Student: How does a nanobody grip a surface where charged helix side chains lie beside small nonpolar ones and an exposed loop? That is the problem posed by this thioredoxin family protein from Myxococcota.

Target: MADVELLYFPDCPNVPAAREQLARAFAAVGLAPHWTEVDMSAESVPEHARGYGSPTILIDRCEVTGVAPLGGSSCRVYAGSDLRGAPPLDVIVARLRIASDSGSAEGT

Starting nanobody: QVQLVESGGGLVQAGGSLRLSCAASGSISSYILAGWYRQAPGKQRELVAAIFSSGRIDYADSVKGRFTLSRDNAKNTVYLQMNSLKPEDTAVYYCNVFDGTNYWGQGTQVTVSS

The two are predicted to dock like this:
Amino acid sequence: MADVELLYFPDCPNVPAAREQLARAFAAVGLAPHWTEVDMSAESVPEHARGYGSPTILIDRCEVTGVAPLGGSSCRVYAGSDLRGAPPLDVIVARLRIASDSGSAEGT
Amino acid sequence: QVQLVESGGGLVQAGGSLRLSCAASGSISSYILAGWYRQAPGKQRELVAAIFSSGRIDYADSVKGRFTLSRDNAKNTVYLQMNSLKPEDTAVYYCNVFDGTNYWGQGTQVTVSS
Repeated sequence: MADVELLYFPDCPNVPAAREQLARAFAAVGLAPHWTEVDMSAESVPEHARGYGSPTILIDRCEVTGVAPLGGSSCRVYAGSDLRGAPPLDVIVARLRIASDSGSAEGT
Repeated sequence: QVQLVESGGGLVQAGGSLRLSCAASGSISSYILAGWYRQAPGKQRELVAAIFSSGRIDYADSVKGRFTLSRDNAKNTVYLQMNSLKPEDTAVYYCNVFDGTNYWGQGTQVTVSS
């Protein structure tokens, strides 16, 4: 199973767009939606989730557009996305397909 | 907690039409996703069509132009109009809603004879 996380700040107006885009990505790969939401304003933020803007999607702890955490707390806008406050759908879908396939028990 | 009541399945000849309905106990427009998945014997469950809280609708490539998803917010119901049905559309069709948790209907059989 892919480990999918949505990192967010509660005040970020782009979080609903990210939730929809992520749900769309799951739908596109034929999977029911399933992810963990991480409130980055909380005291107990995991180390791997620190330093990203909101919203950020991680799959298997890797940010889907290839951006490293830069230590800010800004609200992100994504170039080339049909929902500007969320990563491009095709980028999420590609990463999700790879993670879903590698999570299967392949006999290799 | 969320109850889903499906109807409209059955047996139909290729080229025919069916309309599936799914009534939800909650406000259908407030879910992140509401729609239909299907599972044919020996195959994985796959998306057919989904409507999102924004009103955006996505379709599987295999059904685009033949199936139409619609939502009636007053009745908390989604409909799947299935036209130009093919034998490969034969499956159990499941209503699904997602609000952070997935809820599934019991499924309704659609069988398309050649």

Tutor: It has to accommodate the charges while covering the nonpolar parts. The target's helix presents R19, E20, A23, R24, A27 and A28, followed by a loop with G30, L31, A32, P33 and W35. All structures and outcomes here are computed predictions, with no binding measurements behind them. Numbering is sequential along each chain, not by an antibody scheme. Substitutions are always in the binder, and each trial is compared with the parent, the best design so far.

Student: The first trial is R to H at position 56, in CDR2. The arginine forms salt bridges with target E20 and D82 but lies against target R24.

Tutor: The calculation favors it, so it becomes the parent. Histidine still packs on R24, and binder L47 gains a backbone hydrogen bond to target G30. Relief from like-charge repulsion probably outweighs the lost salt bridges, including one from binder D58 to R24.

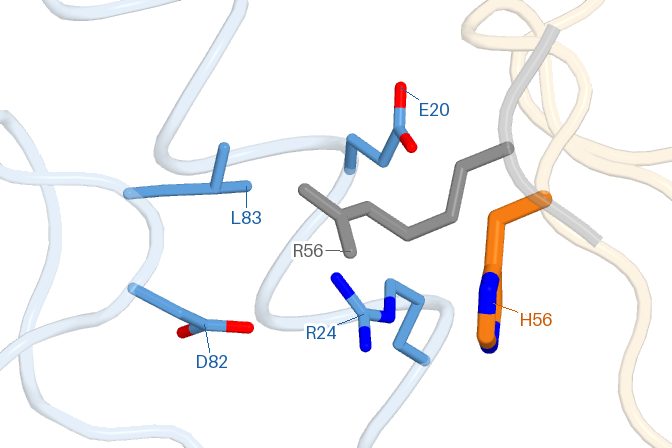
R to H at position 56 near target E20, R24 and D82, with the old side chain gray, the new one orange and the target blue. The close-ups each come from a single predicted structure, whose polar contacts are dashed; a bond that most other predictions lack is treated as absent in the text.

Student: Next come I to L at position 32, H to R at 56 and D to Y at 58. The isoleucine touches target R19, the histidine packs on R24, and the aspartate grazes R24 and A27.

Tutor: Predicted affinity is about unchanged, and the parent stays. Leucine adds target E20, A23 and W35, and tyrosine covers A27 and A28, but arginine brings back the repulsion. Gains and losses may cancel.

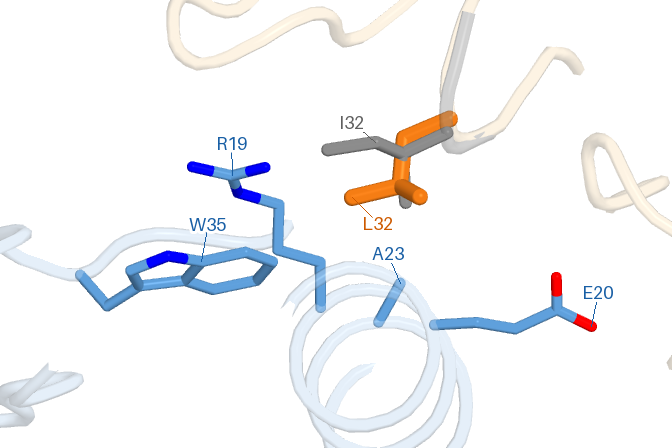
I to L at position 32, with target R19, E20, A23 and W35.

Student: What about F to W at position 52, S to Y at 53 and S to G at 54? The phenylalanine lies across target E20, A23, R24 and A27, and both serines hydrogen-bond to E20.

Tutor: The set is strongly disfavored by the calculation, which finds no reliable pose. Added bulk and lost serine hydroxyls could both contribute.

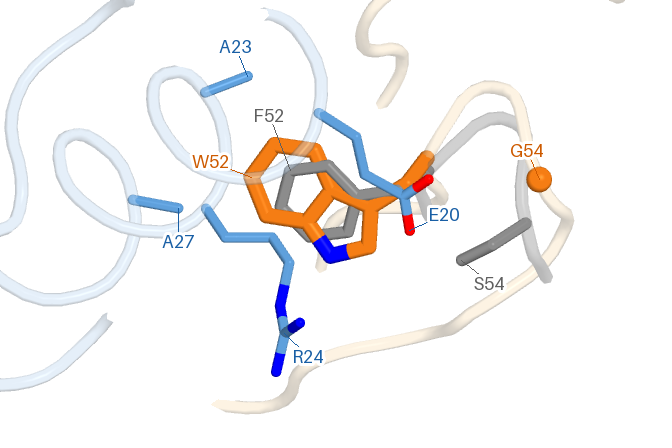
F to W at position 52 and S to G at 54, with target E20, A23, R24 and A27.

Student: Then S to G at position 30, A to L at 34 and S to A at 53? Only the serine at 53 has a steady contact, its hydrogen bond to target E20.

Tutor: The modelled interaction gets stronger, and all three are carried forward. Binder A53 only brushes E20, and the other two still make no steady contact, so the contacts don't explain the gain.

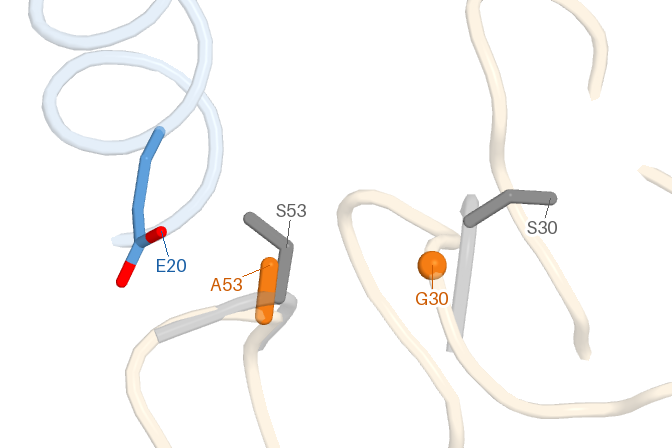
S to A at position 53 and S to G at 30, with target E20.

Student: And F to Y at position 52, where the ring packs on target E20, A23 and R24?

Tutor: That is expected to reduce affinity. Tyrosine keeps those neighbors, but binder Y37 loses its packing on target L31, and binder L47 lets go of target G30. Accommodating the hydroxyl may disturb the framework's fit.

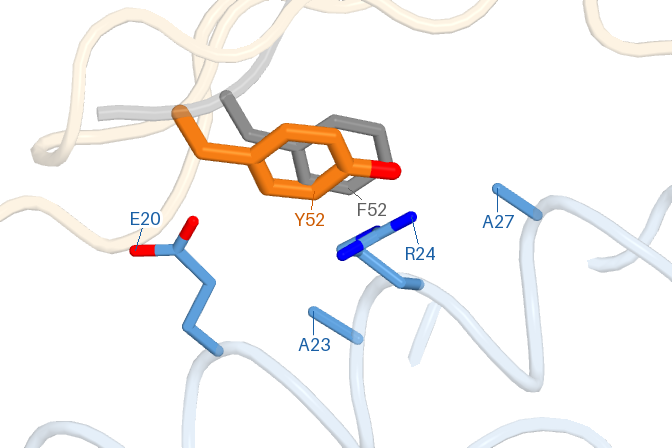
F to Y at position 52, with target E20, A23, R24 and A27.

Student: Now I to F at position 32, A to S at 53 and D to Y at 58. The isoleucine rests on target R19, the alanine grazes E20, and the aspartate grazes R24 and A27.

Tutor: The modelled interaction gets much weaker. Yet phenylalanine keeps R19, serine hydrogen-bonds to E20, and tyrosine covers A27 and A28. These contacts offer no explanation, and no single substitution can be blamed.

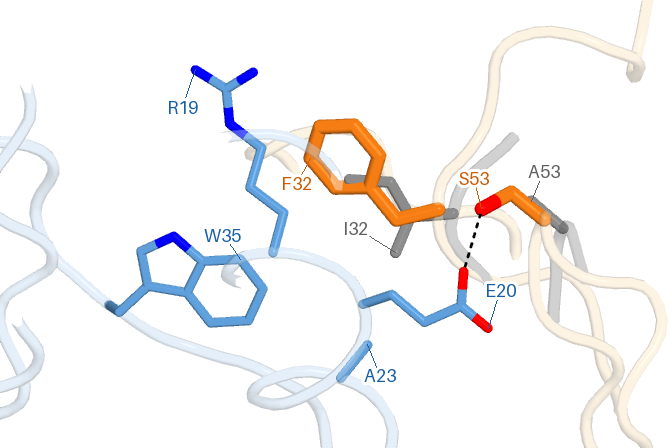
I to F at position 32 and A to S at 53, with target R19, E20, A23 and W35.

Student: What does A to G at position 53 do, given the alanine's marginal contact with target E20?

Tutor: The calculation is indifferent, so alanine stays. Glycine also skims E20, suggesting the methyl group contributes little.

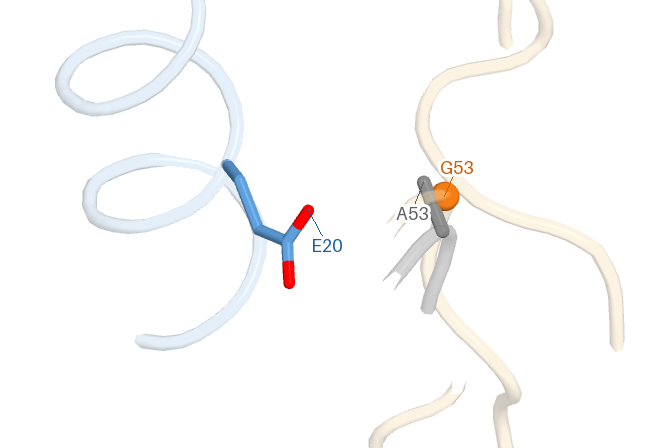
A to G at position 53, with target E20.

Student: Consider F to T at position 52, N to S at 96 and N to S at 102. The ring packs on target E20, A23 and R24. Binder N96 has no steady contact, and N102 hydrogen-bonds to the backbone of target P33.

Tutor: Together they are expected to enhance affinity, making a new parent. Threonine hydrogen-bonds to E20, binder S54 gains a hydrogen bond to R24, and binder I32 and L33 reach target W35 and A23 respectively. Hydrogen bonds from binder positions 102 and 37 to the loop disappear. A smaller polar residue may let the helix settle closer, though threonine's share isn't isolated.

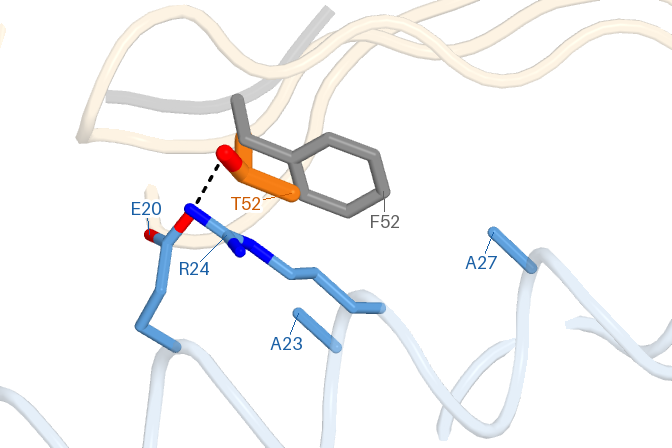
F to T at position 52, with target E20, A23, R24 and A27.

Student: How about S to H at position 54, H to E at 56 and F to Y at 98? The serine hydrogen-bonds to target E20 and R24, the histidine packs on R24, and the phenylalanine, in CDR3, covers P33 and W35.

Tutor: A large drop in affinity is predicted, and the pose shifts. Binder H54 bonds to E20 but not R24, and E56 hardly reaches R24. Tyrosine keeps P33 and W35, but binder I32, L33 and Y37 lose their loop packing, which may account for the drop.

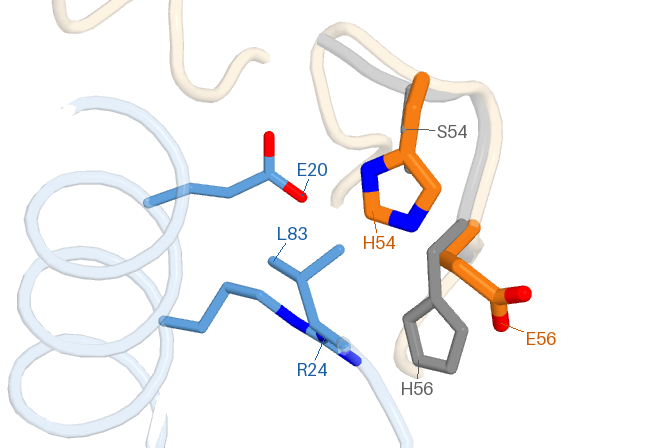
S to H at position 54 and H to E at 56, with target E20, R24 and L83 and the old binder laid onto the new pose.

Student: Take L to V at position 33, T to W at 52 and A to L at 53. The leucine spans target A23 and P33, the threonine bonds to E20, and the alanine brushes it.

Tutor: The calculation heavily disfavors them and gives no trustworthy pose. Crowding against the helix is plausible, as is valine's shorter reach.

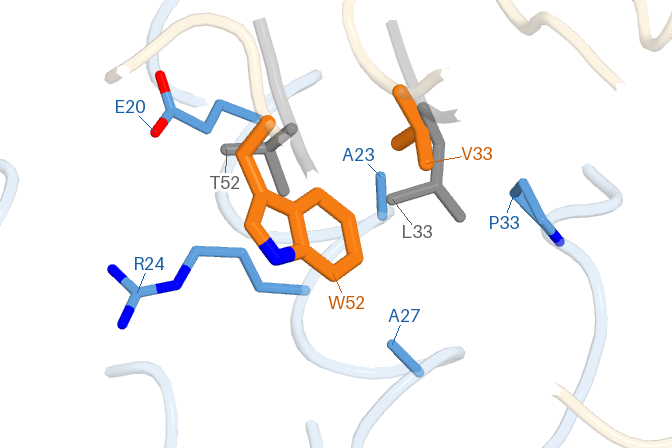
T to W at position 52 and L to V at 33, with target E20, A23, R24, A27 and P33.

Student: And L to S at position 33, H to Y at 56 and F to D at 98? The old residues pack on target A23 and P33, on R24, and on P33 and W35, respectively.

Tutor: The modelled interaction is far weaker, with no dependable placement. Serine and aspartate probably make poor partners for the nonpolar proline and tryptophan rings, though tyrosine could also contribute.

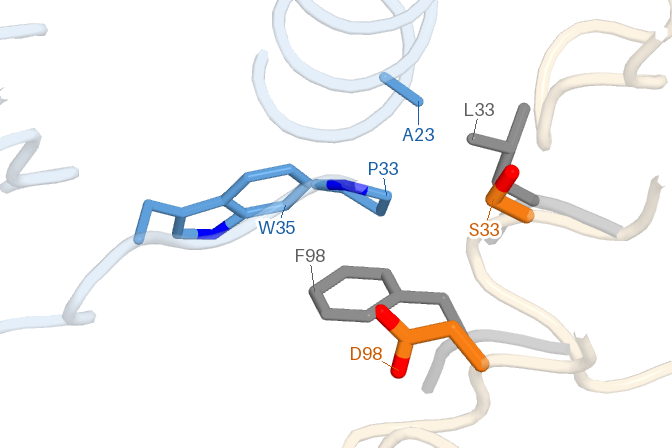
F to D at position 98 and L to S at 33, with target A23, P33 and W35 and the variant laid onto the parent's pose.

Student: Next are I to L at position 32, A to S at 53 and H to R at 56. The isoleucine touches target R19 and W35, the alanine grazes E20, and the histidine lies on R24.

Tutor: These are disfavored by the calculation. The pose moves, leucine loses W35, and several other loop contacts go. Arginine pairs with target D82 but again sits beside R24, and that repulsion may encourage the shift.

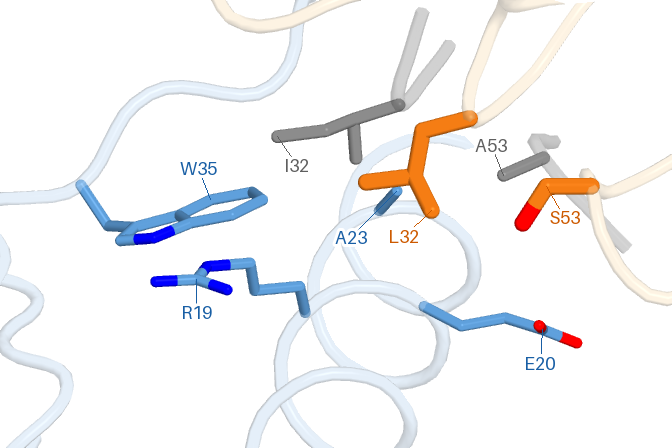
I to L at position 32 and A to S at 53, with target R19, E20, A23 and W35.

Student: What of L to I at position 33, T to H at 52 and H to Y at 56? The leucine contacts target A23 and P33, the threonine bonds to E20, and the histidine meets R24.

Tutor: Expected affinity falls sharply. All three positions still pack, but 52 loses its hydrogen bond, and binder S54 loses its bond to R24 and its backbone bond to E20. Larger neighbors may displace that serine.

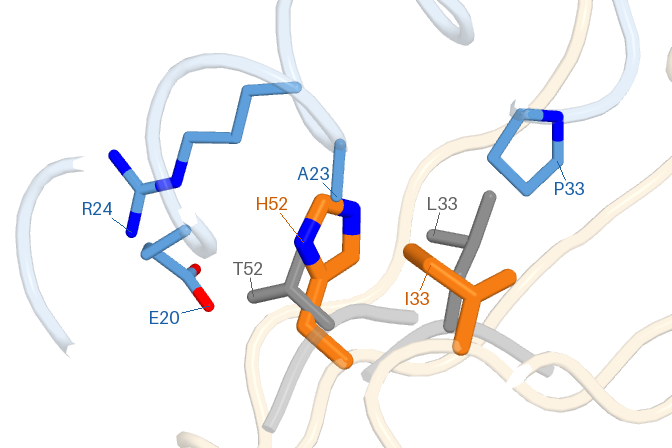
T to H at position 52 and L to I at 33, with target E20, A23, R24 and P33.

Student: What happens with H to E at position 56 alone, where histidine packs on target R24?

Tutor: The modelled interaction weakens greatly. Glutamate scarcely touches R24 and forms no salt bridge, and binder S54 loses its bond to that arginine. The ring's packing seems to matter, and nearby target E20 may repel an acid.

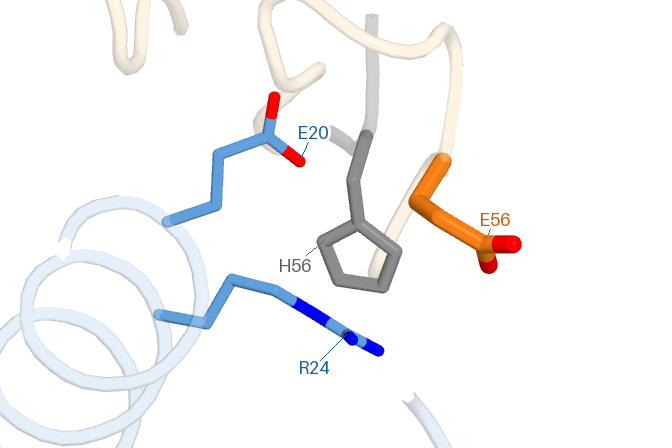
H to E at position 56, with target E20 and R24.

Student: And T to W at position 52 by itself, replacing the hydrogen-bond partner of target E20?

Tutor: It is strongly disfavored, and no convincing pose emerges. Tryptophan is probably too large here, which could also explain both earlier sets containing it.

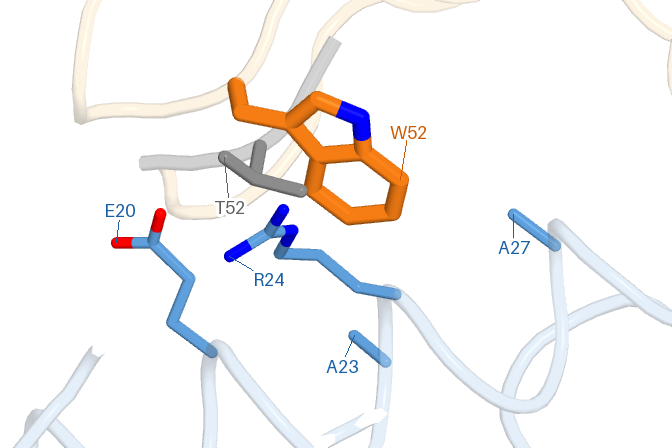
T to W at position 52, with target E20, A23, R24 and A27.

Student: How does S to G at position 102 fare? The serine just brushes target P33.

Tutor: Expected affinity holds about level, and serine stays. Glycine makes no steady contact, but there was apparently little to lose.

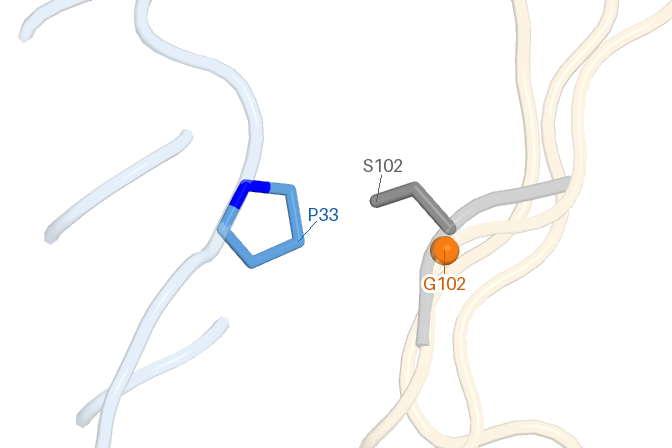
S to G at position 102, with target P33.

Student: What about T to E at position 52, where threonine packs on target E20 and hydrogen-bonds to it?

Tutor: The calculation disfavors it. Glutamate forms a salt bridge with target R24, but both it and binder S54 are left without hydrogen bonds to E20. One ion pair apparently cannot replace that network.

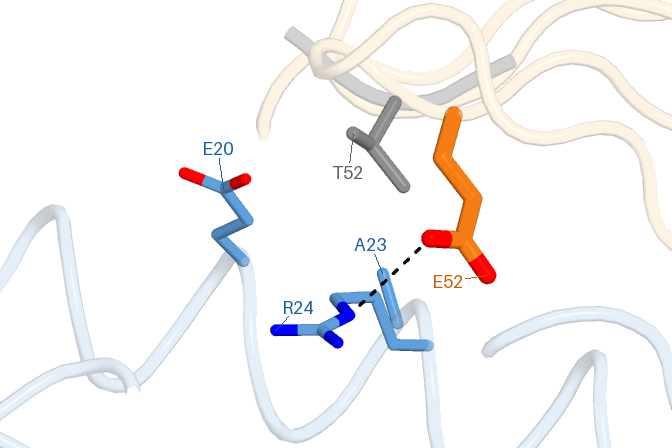
T to E at position 52, with target E20, A23 and R24.

Student: Which design is best overall?

Tutor: The parent from the eighth trial, carrying G30, L34, T52, A53, H56, S96 and S102. The calculation favors it by a wide margin over the start and is confident of its interface.

Final nanobody: QVQLVESGGGLVQAGGSLRLSCAASGSISGYILLGWYRQAPGKQRELVAAITASGHIDYADSVKGRFTLSRDNAKNTVYLQMNSLKPEDTAVYYCSVFDGTSYWGQGTQVTVSS

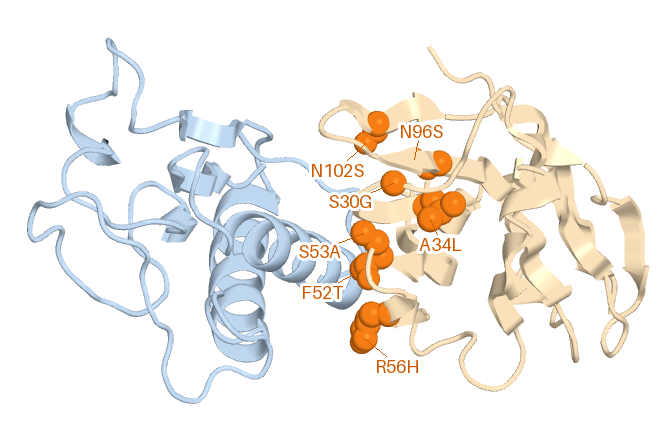
The final complex, with the target pale blue, the binder pale orange and side chains that differ from the start as orange spheres.

Student: So what does this target want from a binder?

Tutor: The predictions favor small hydrogen-bonding residues facing target E20 and R24, namely binder T52 and S54, with histidine at 56 packing on R24. They favor nonpolar cover beside these: binder I32 on target R19 and W35, L33 on A23 and P33, and F98 on P33 and W35. In the framework, Y37 and W104 rest on target A32, while L47 holds A27 and G30. Binder positions 53 and 102 tolerate glycine.

They argue against tryptophan, tyrosine or glutamate at 52, against either arginine or glutamate at 56, and, less certainly, against polar replacements at 33 and 98. Extra salt bridges are not favored when they come at the cost of the E20 hydrogen bonds or the packing on the loop.